# Substitutions in a minibinder against archease

Our target is the bacterial protein archease.

Target sequence: MDERRHRYKQIEHTADAGIQVFGATLGELFENAAFGLFDIIGDLERVEAGLERAVSVTATDLEALLVAWLSELNFLFQTEREIYNEFRVTRIDQAELSAVVGGEKLDLSRHEIYTEVKAVTYHQLYVKQTAAGWEAQVIFDL

Starting minibinder: RFSREERIELVVDFYRAFRDAMNRGASDADMIEMYDDIEPIFREAYPGNPEVAAAFDGLRPEYERFRNGEISSREFYDFLRSFASFLLRVSRQ

Predicted starting complex, target first:
Amino acid sequence: MDERRHRYKQIEHTADAGIQVFGATLGELFENAAFGLFDIIGDLERVEAGLERAVSVTATDLEALLVAWLSELNFLFQTEREIYNEFRVTRIDQAELSAVVGGEKLDLSRHEIYTEVKAVTYHQLYVKQTAAGWEAQVIFDL
Amino acid sequence: RFSREERIELVVDFYRAFRDAMNRGASDADMIEMYDDIEPIFREAYPGNPEVAAAFDGLRPEYERFRNGEISSREFYDFLRSFASFLLRVSRQ
Repeated sequence: MDERRHRYKQIEHTADAGIQVFGATLGELFENAAFGLFDIIGDLERVEAGLERAVSVTATDLEALLVAWLSELNFLFQTEREIYNEFRVTRIDQAELSAVVGGEKLDLSRHEIYTEVKAVTYHQLYVKQTAAGWEAQVIFDL
Repeated sequence: RFSREERIELVVDFYRAFRDAMNRGASDADMIEMYDDIEPIFREAYPGNPEVAAAFDGLRPEYERFRNGEISSREFYDFLRSFASFLLRVSRQ
């Protein structure tokens, strides 16, 4: 619980969920955003990182890159039936991200899923540099 | 007739094939053929559903832009992902 507070905090919305994300570096910001997304989806304490998957996304700016990153991971959860709890960004700039994510095949007898994320939205989306590093906000449609 | 599971498999298999082809650098012509081959099958899989019909109508202009070279396969992929996510949600309800 408390160790999550340095990565993200949840923002209350009516029918949606949102997170405010922090990181000392841009890569760490995106890693923590991915963690925040999956922490909303399910109980990551029960996920054993036994597989790895390479992920690459591109976009026109950092906000679009964040949406592309989280959207790809959410869709991999839906299509590959994989739940992730480890995120390592290996390369990131304003237009491209490469990462290796870790997790396992979804097994509903062991994994607890809280909700499905319908979409990663552009609503109130920002990515900004701060004195402490980086901050972002993203709203998920549930 | 398509079962719930057949619809899900159709969406997942096509999305995987399109993503993998895009990542391997397949030609736009090959990716256009792939889309054109599967589209009527998708429409048959969701007969009489006005929300699905509207989703196809929304995707069509972006596909035409891709087909005409106005956007890249990766830019079209973003629209396709949103479309596929919608179809998965519909299929699982």

Every structure and binding effect here is computed, and none has been measured.

## Round 1: R81P

We begin with the binder's R81, which lies against target S71, E72 and F75 and forms a salt bridge with E72. Once R81P is made, the binder is predicted to grip more loosely than the starting design, which remains our incumbent. No reliable bound structure emerges. Proline removes the charge and probably distorts helix 4.

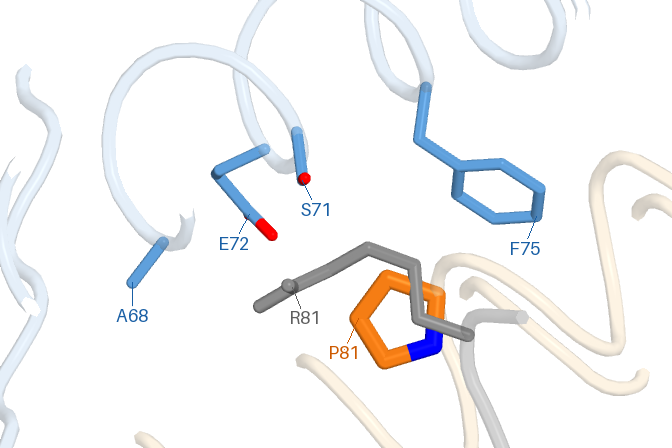
R81P overlaid on the earlier pose near target A68, S71, E72 and F75, with the old side chain gray, the new orange and the target blue. Dashes in these pictures mark polar contacts in a single prediction; the text goes by what most predictions agree on, which may be fewer bonds.

## Round 2: A84D and R89H

Further along that helix, A84 touches target F75, and R89 touches target K118. Given A84D and R89H, we expect the variant to fall short of the incumbent, so we keep neither. Its placement is uncertain. Aspartate may be poorly suited to an aromatic neighbor, but either substitution could be responsible.

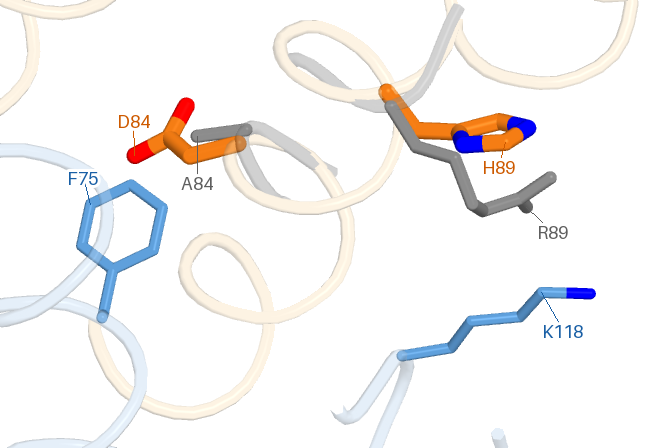
A84D and R89H overlaid on the earlier pose, with target F75 and K118.

## Round 3: A84L

Now take that same alanine beside target F75. With A84L included, the binder is predicted to outbind the incumbent by far, and takes its place. Leucine still meets F75, while binder Y15 gains target L76 and T79, and binder L88 gains target Q78. The larger hydrophobic side chain probably fills space and seats both helices better.

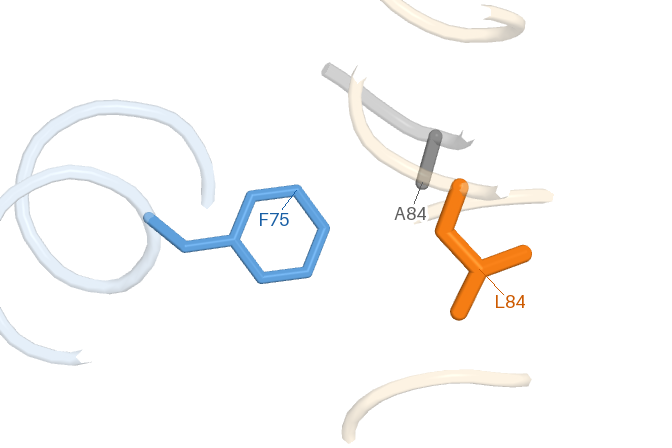
A84L beside target F75.

## Round 4: L84I

What about an isomer of the leucine resting on target F75? Once L84I is made, the predicted grip is far looser, so leucine stays. Isoleucine reaches F75, but binder V12 loses target T79, and binder Y15 loses target L76 and its hydrogen bond to E72. Branching next to the backbone seems to disturb the fit.

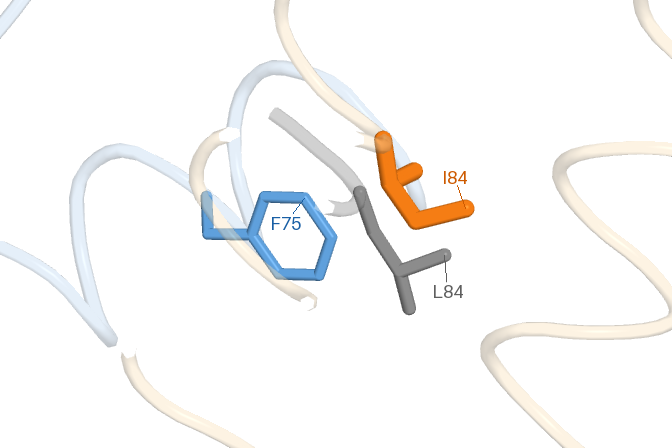
L84I beside target F75.

## Round 5: Y15R and R81Y

Y15, on helix 1, hydrogen-bonds to target E72 and lies against F75, L76 and T79. Binder R81 holds target S71, E72 and F75. Given Y15R and R81Y, the variant is expected to fall far short of the incumbent, and we drop it. No dependable pose appears. Tyrosine and arginine apparently cannot trade places, though we cannot divide the blame.

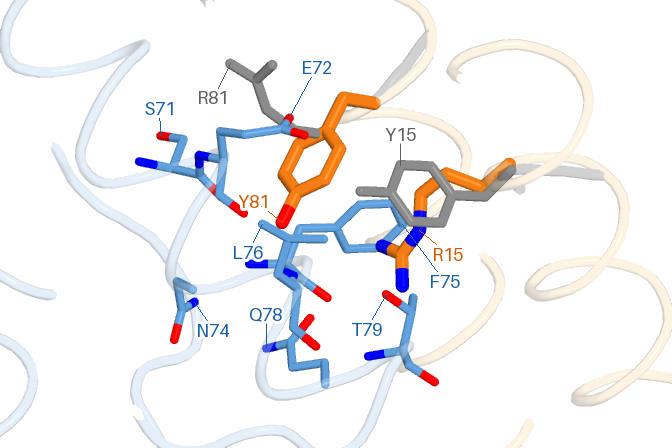
Y15R and R81Y overlaid on the earlier pose, with target S71, E72, N74, F75, L76, Q78 and T79.

## Round 6: R19Q, Y77H and L88K

Binder R19 pairs with target E80, near the like-charged R53. Binder Y77 hydrogen-bonds to target E72, and binder L88 touches target Q78. With R19Q, Y77H and L88K included, the binder is predicted to underperform badly, so the incumbent stands. Its position is unresolved, and any of the three substitutions could explain that.

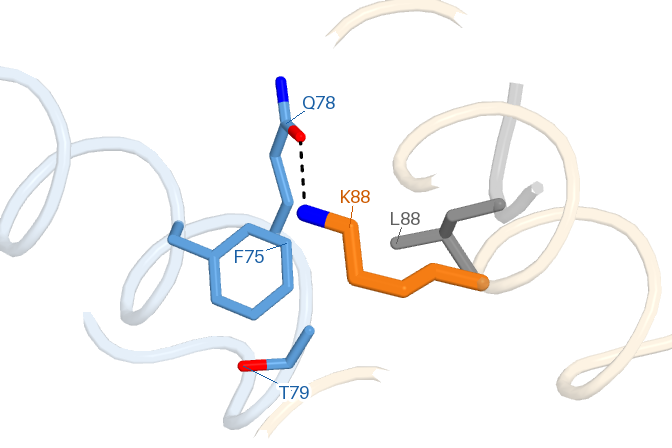
L88K with target F75, Q78 and T79.

## Round 7: V12I

On helix 1, V12 rests against target T79. Once V12I is made, the predicted grip is about as tight as the incumbent's, and we keep valine. Isoleucine holds the same contact, while binder R74 picks up target T58. The extra carbon seems tolerated but unhelpful.

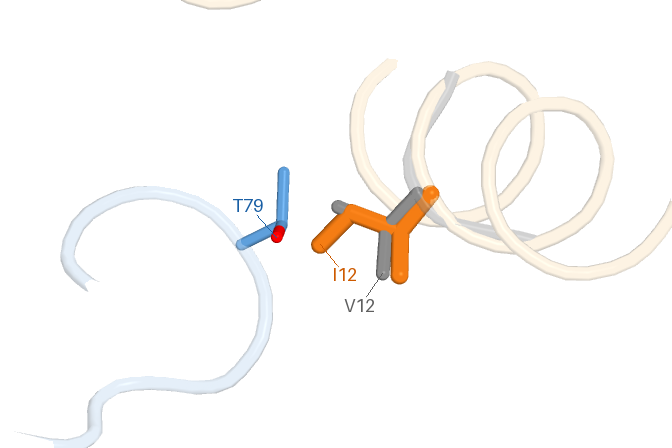
V12I beside target T79.

## Round 8: Y77F

Back on helix 4, Y77 both leans on target E72 and hydrogen-bonds to it. Given Y77F, we expect binding to fall far short of the incumbent's, so tyrosine stays. The variant has no convincing pose. Only a hydroxyl is gone, which suggests that its bond to the carboxylate matters greatly.

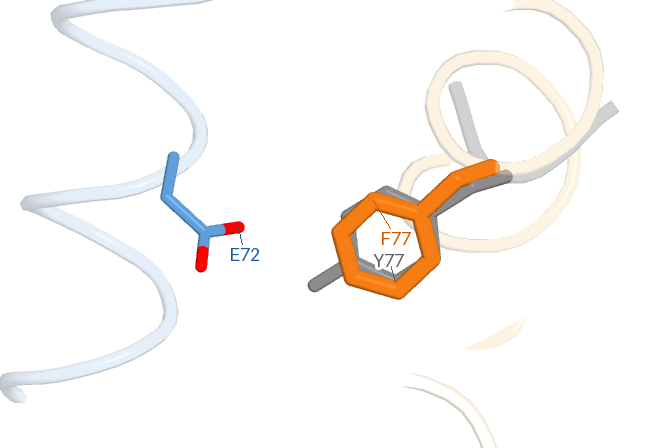
Y77F with target E72.

## Round 9: R81K

We return to binder R81, which touches target S71 and F75 and pairs with E72. With R81K included, the binder is predicted to underperform the incumbent severely, and we discard it. Lysine keeps the salt bridge and F75 but loses the packing on S71 and E72. Binder Y15 and Y77 also lose packing, although binder R89 gains target E116. Arginine's broad, flat tip probably supplies a fit that charge alone cannot.

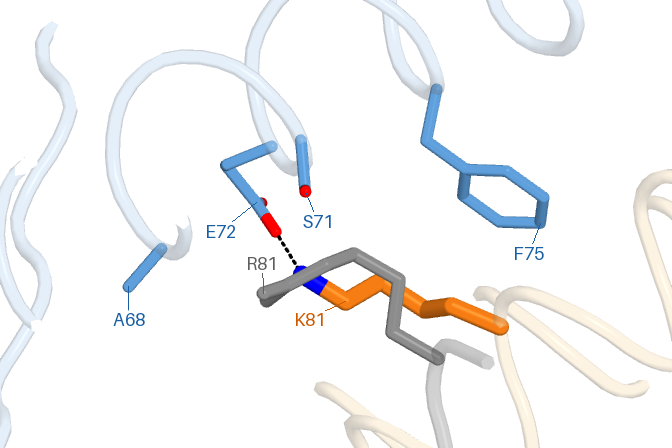
R81K with target A68, S71, E72 and F75.

## Round 10: R74K and L88R

Binder R74 only grazes target S56 and T58, while binder L88 rests on target Q78. Once R74K and L88R are made, the predicted grip is far looser, and the incumbent remains. No trustworthy pose emerges. As in round 6, position 88 becomes positive, a plausible culprit that neither round isolates.

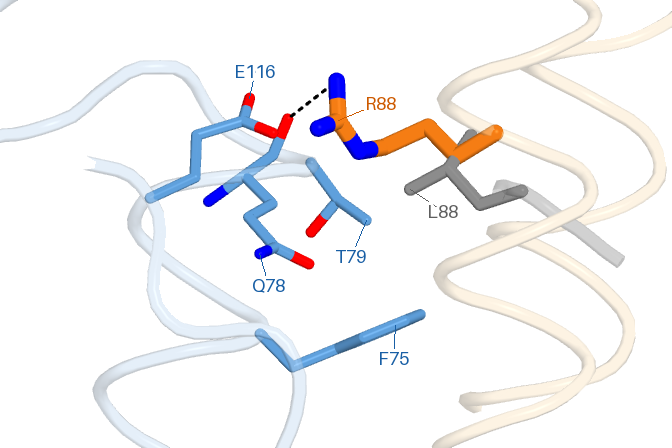
L88R with target F75, Q78, T79 and E116.

## Round 11: R16Y

Helix 1's R16 lies against target E80 and forms a salt bridge with it, near the like-charged K105. Given R16Y, the variant is expected to fall well below the incumbent, so arginine stays. We cannot place this variant with confidence. Losing the charge pair is the likely cost.

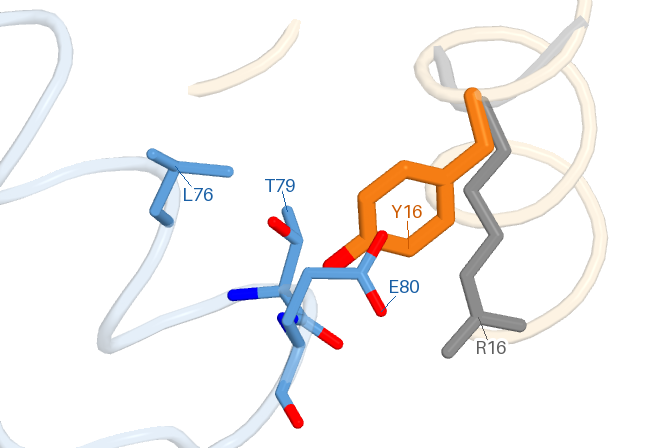
R16Y overlaid on the earlier pose, with target L76, T79 and E80.

## Round 12: S85W

The small S85 on helix 4 touches target F75. With S85W included, the binder is predicted to underperform by a wide margin, and we set it aside. Its bound arrangement is uncertain. Tryptophan's rigid rings may simply be too bulky here.

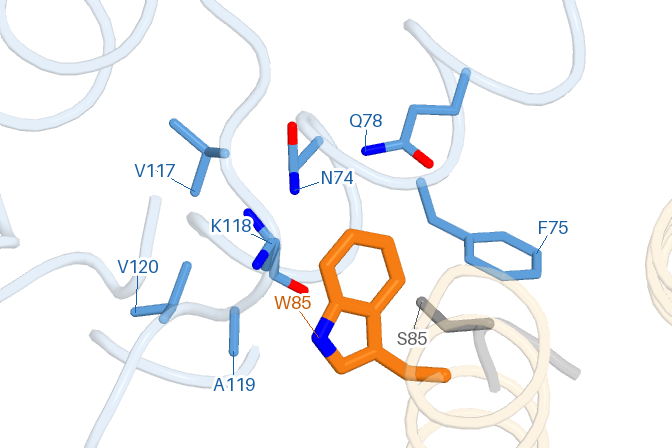
S85W with target N74, F75, Q78, V117, K118, A119 and V120.

## Round 13: M22F and R74G

Binder M22 has no lasting target contact, and binder R74 brushes target S56 and T58. Once M22F and R74G are made, the predicted grip is tighter, and we have a new incumbent. Phenylalanine skims S56 and T58, glycine skims T58, and binder E75 now meets target T60. Redistributing bulk may let this edge settle closer, though such light contacts explain little and we cannot credit either substitution alone.

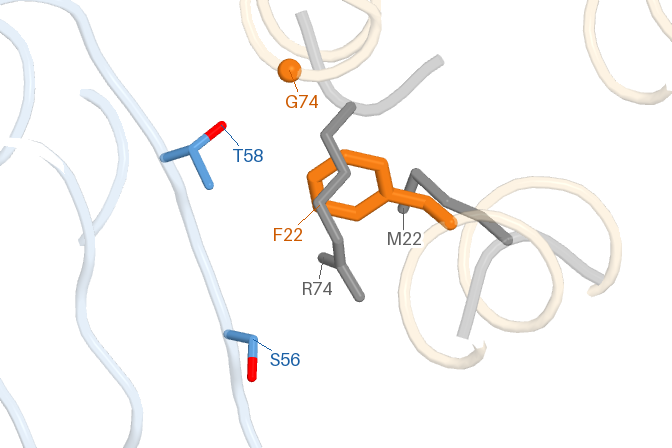
M22F and R74G with target S56 and T58.

## Round 14: S72K, S85Q and R89N

The binder's loop residue S72 makes no regular target contact. Its S85 touches target F75, and its R89 hydrogen-bonds to the backbone of target K118. Given S72K, S85Q and R89N, we expect the variant to surpass the incumbent, and all three carry forward.

Glutamine hydrogen-bonds to target N74 and Q78 while lying against F75 and K118. Asparagine keeps the backbone bond and nestles against K118, and the new lysine stays uninvolved. Binder R81 gains a bond to target A68's backbone, while binder L88 loses target Q78. Glutamine's slim, polar reach plausibly helps, but its contribution is not isolated.

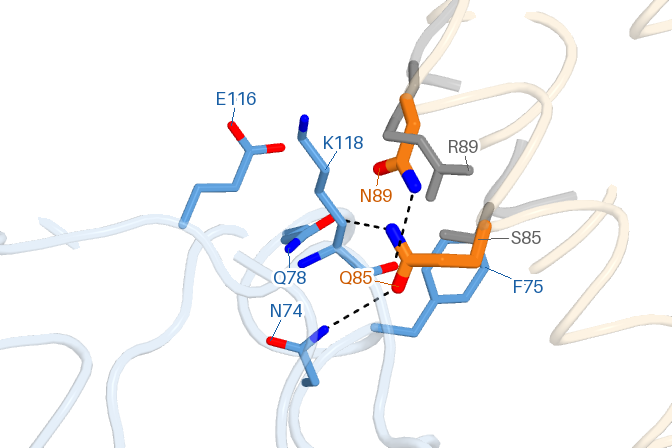
S85Q and R89N with target N74, F75, Q78, E116 and K118.

## Round 15: D78N

On helix 4, D78 makes only glancing contact with target T58 and A68. With D78N included, the binder is predicted to outbind the incumbent, and replaces it. Asparagine hydrogen-bonds to T58's backbone, and binder R81 now rests on A68. The likely reason is that an amide can donate a hydrogen bond, which a charged aspartate cannot.

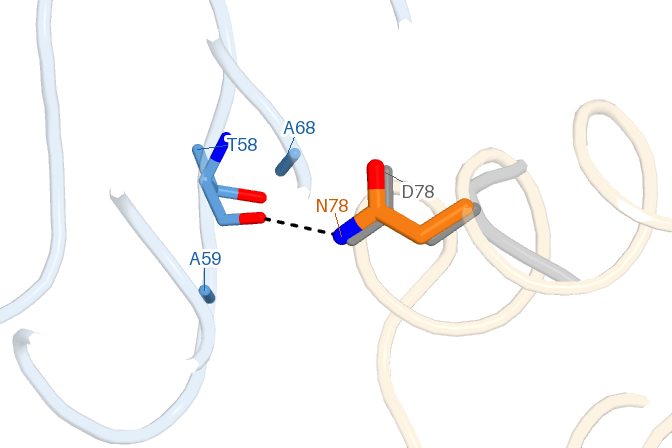
D78N with target T58, A59 and A68.

## Round 16: V11I

Helix 1's V11 just reaches target F75. Once V11I is made, the predicted grip is about the same, so the incumbent stays. Isoleucine also merely brushes the ring, suggesting that this position is peripheral.

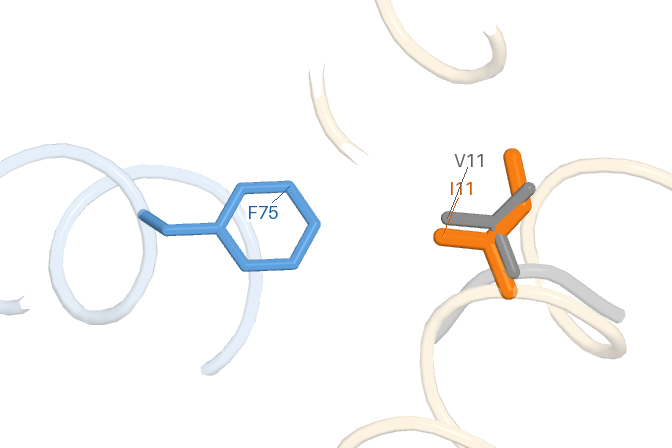
V11I near target F75.

## Round 17: R16Y

In our current incumbent, R16 still lies against target E80 and pairs with its charge. Given R16Y in this background, we expect the variant to fall short, and arginine stays. This time tyrosine touches target T79 and E80 and hydrogen-bonds to T79's backbone. But the salt bridge disappears, binder R19 loses target L76, and binder R92 loses its pairing with target E116. The new contacts apparently cannot repay those losses.

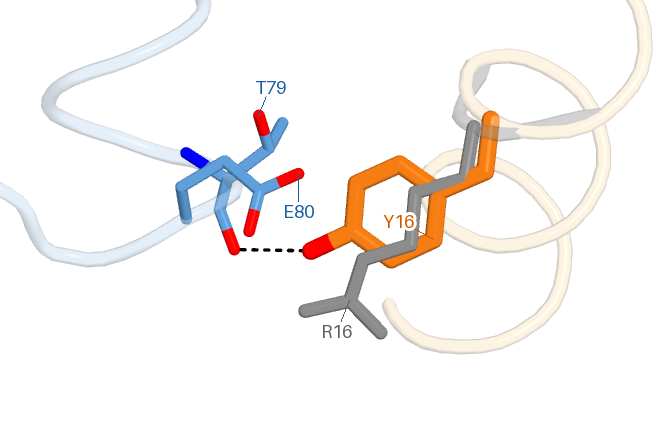
R16Y with target T79 and E80.

## The final design

Our best design comes from round 15 and carries M22F, S72K, R74G, D78N, A84L, S85Q and R89N. It is predicted to bind far better than the start, with a confidently modelled interface.

Final sequence: RFSREERIELVVDFYRAFRDAFNRGASDADMIEMYDDIEPIFREAYPGNPEVAAAFDGLRPEYERFRNGEIKSGEFYNFLRSFLQFLLNVSRQ

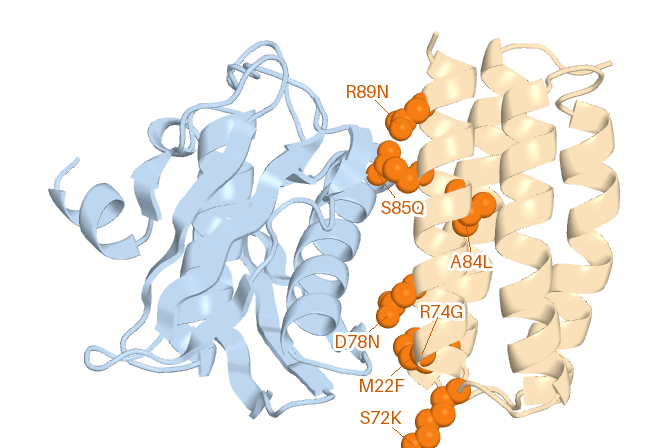
The final complex, with the target pale blue, the binder pale orange and side chains changed from the start as orange spheres.

## What this target wants

The predictions favor a binder centered on the target helix bearing E72 and F75. Around F75, they favor leucine at binder position 84, with Y15 and L88 alongside. At target E72, they favor the hydroxyls of binder Y15 and Y77 and the full arginine at 81. Target E80 is served by binder R16 and R19, with the clearer evidence for R16.

Toward the edges, the predictions favor neutral amides: binder N78 for the target's T58 backbone and, with shared credit, Q85 for target N74 and Q78 and N89 for target K118. Binder positions 11 and 12 accept valine or isoleucine.

They disfavor proline at binder position 81, tryptophan at 85, tyrosine at 16 and, less certainly, aspartate at 84 or positive charge at 88. Even conservative substitutions deserve caution, since L84I, Y77F and R81K each carry a large predicted cost.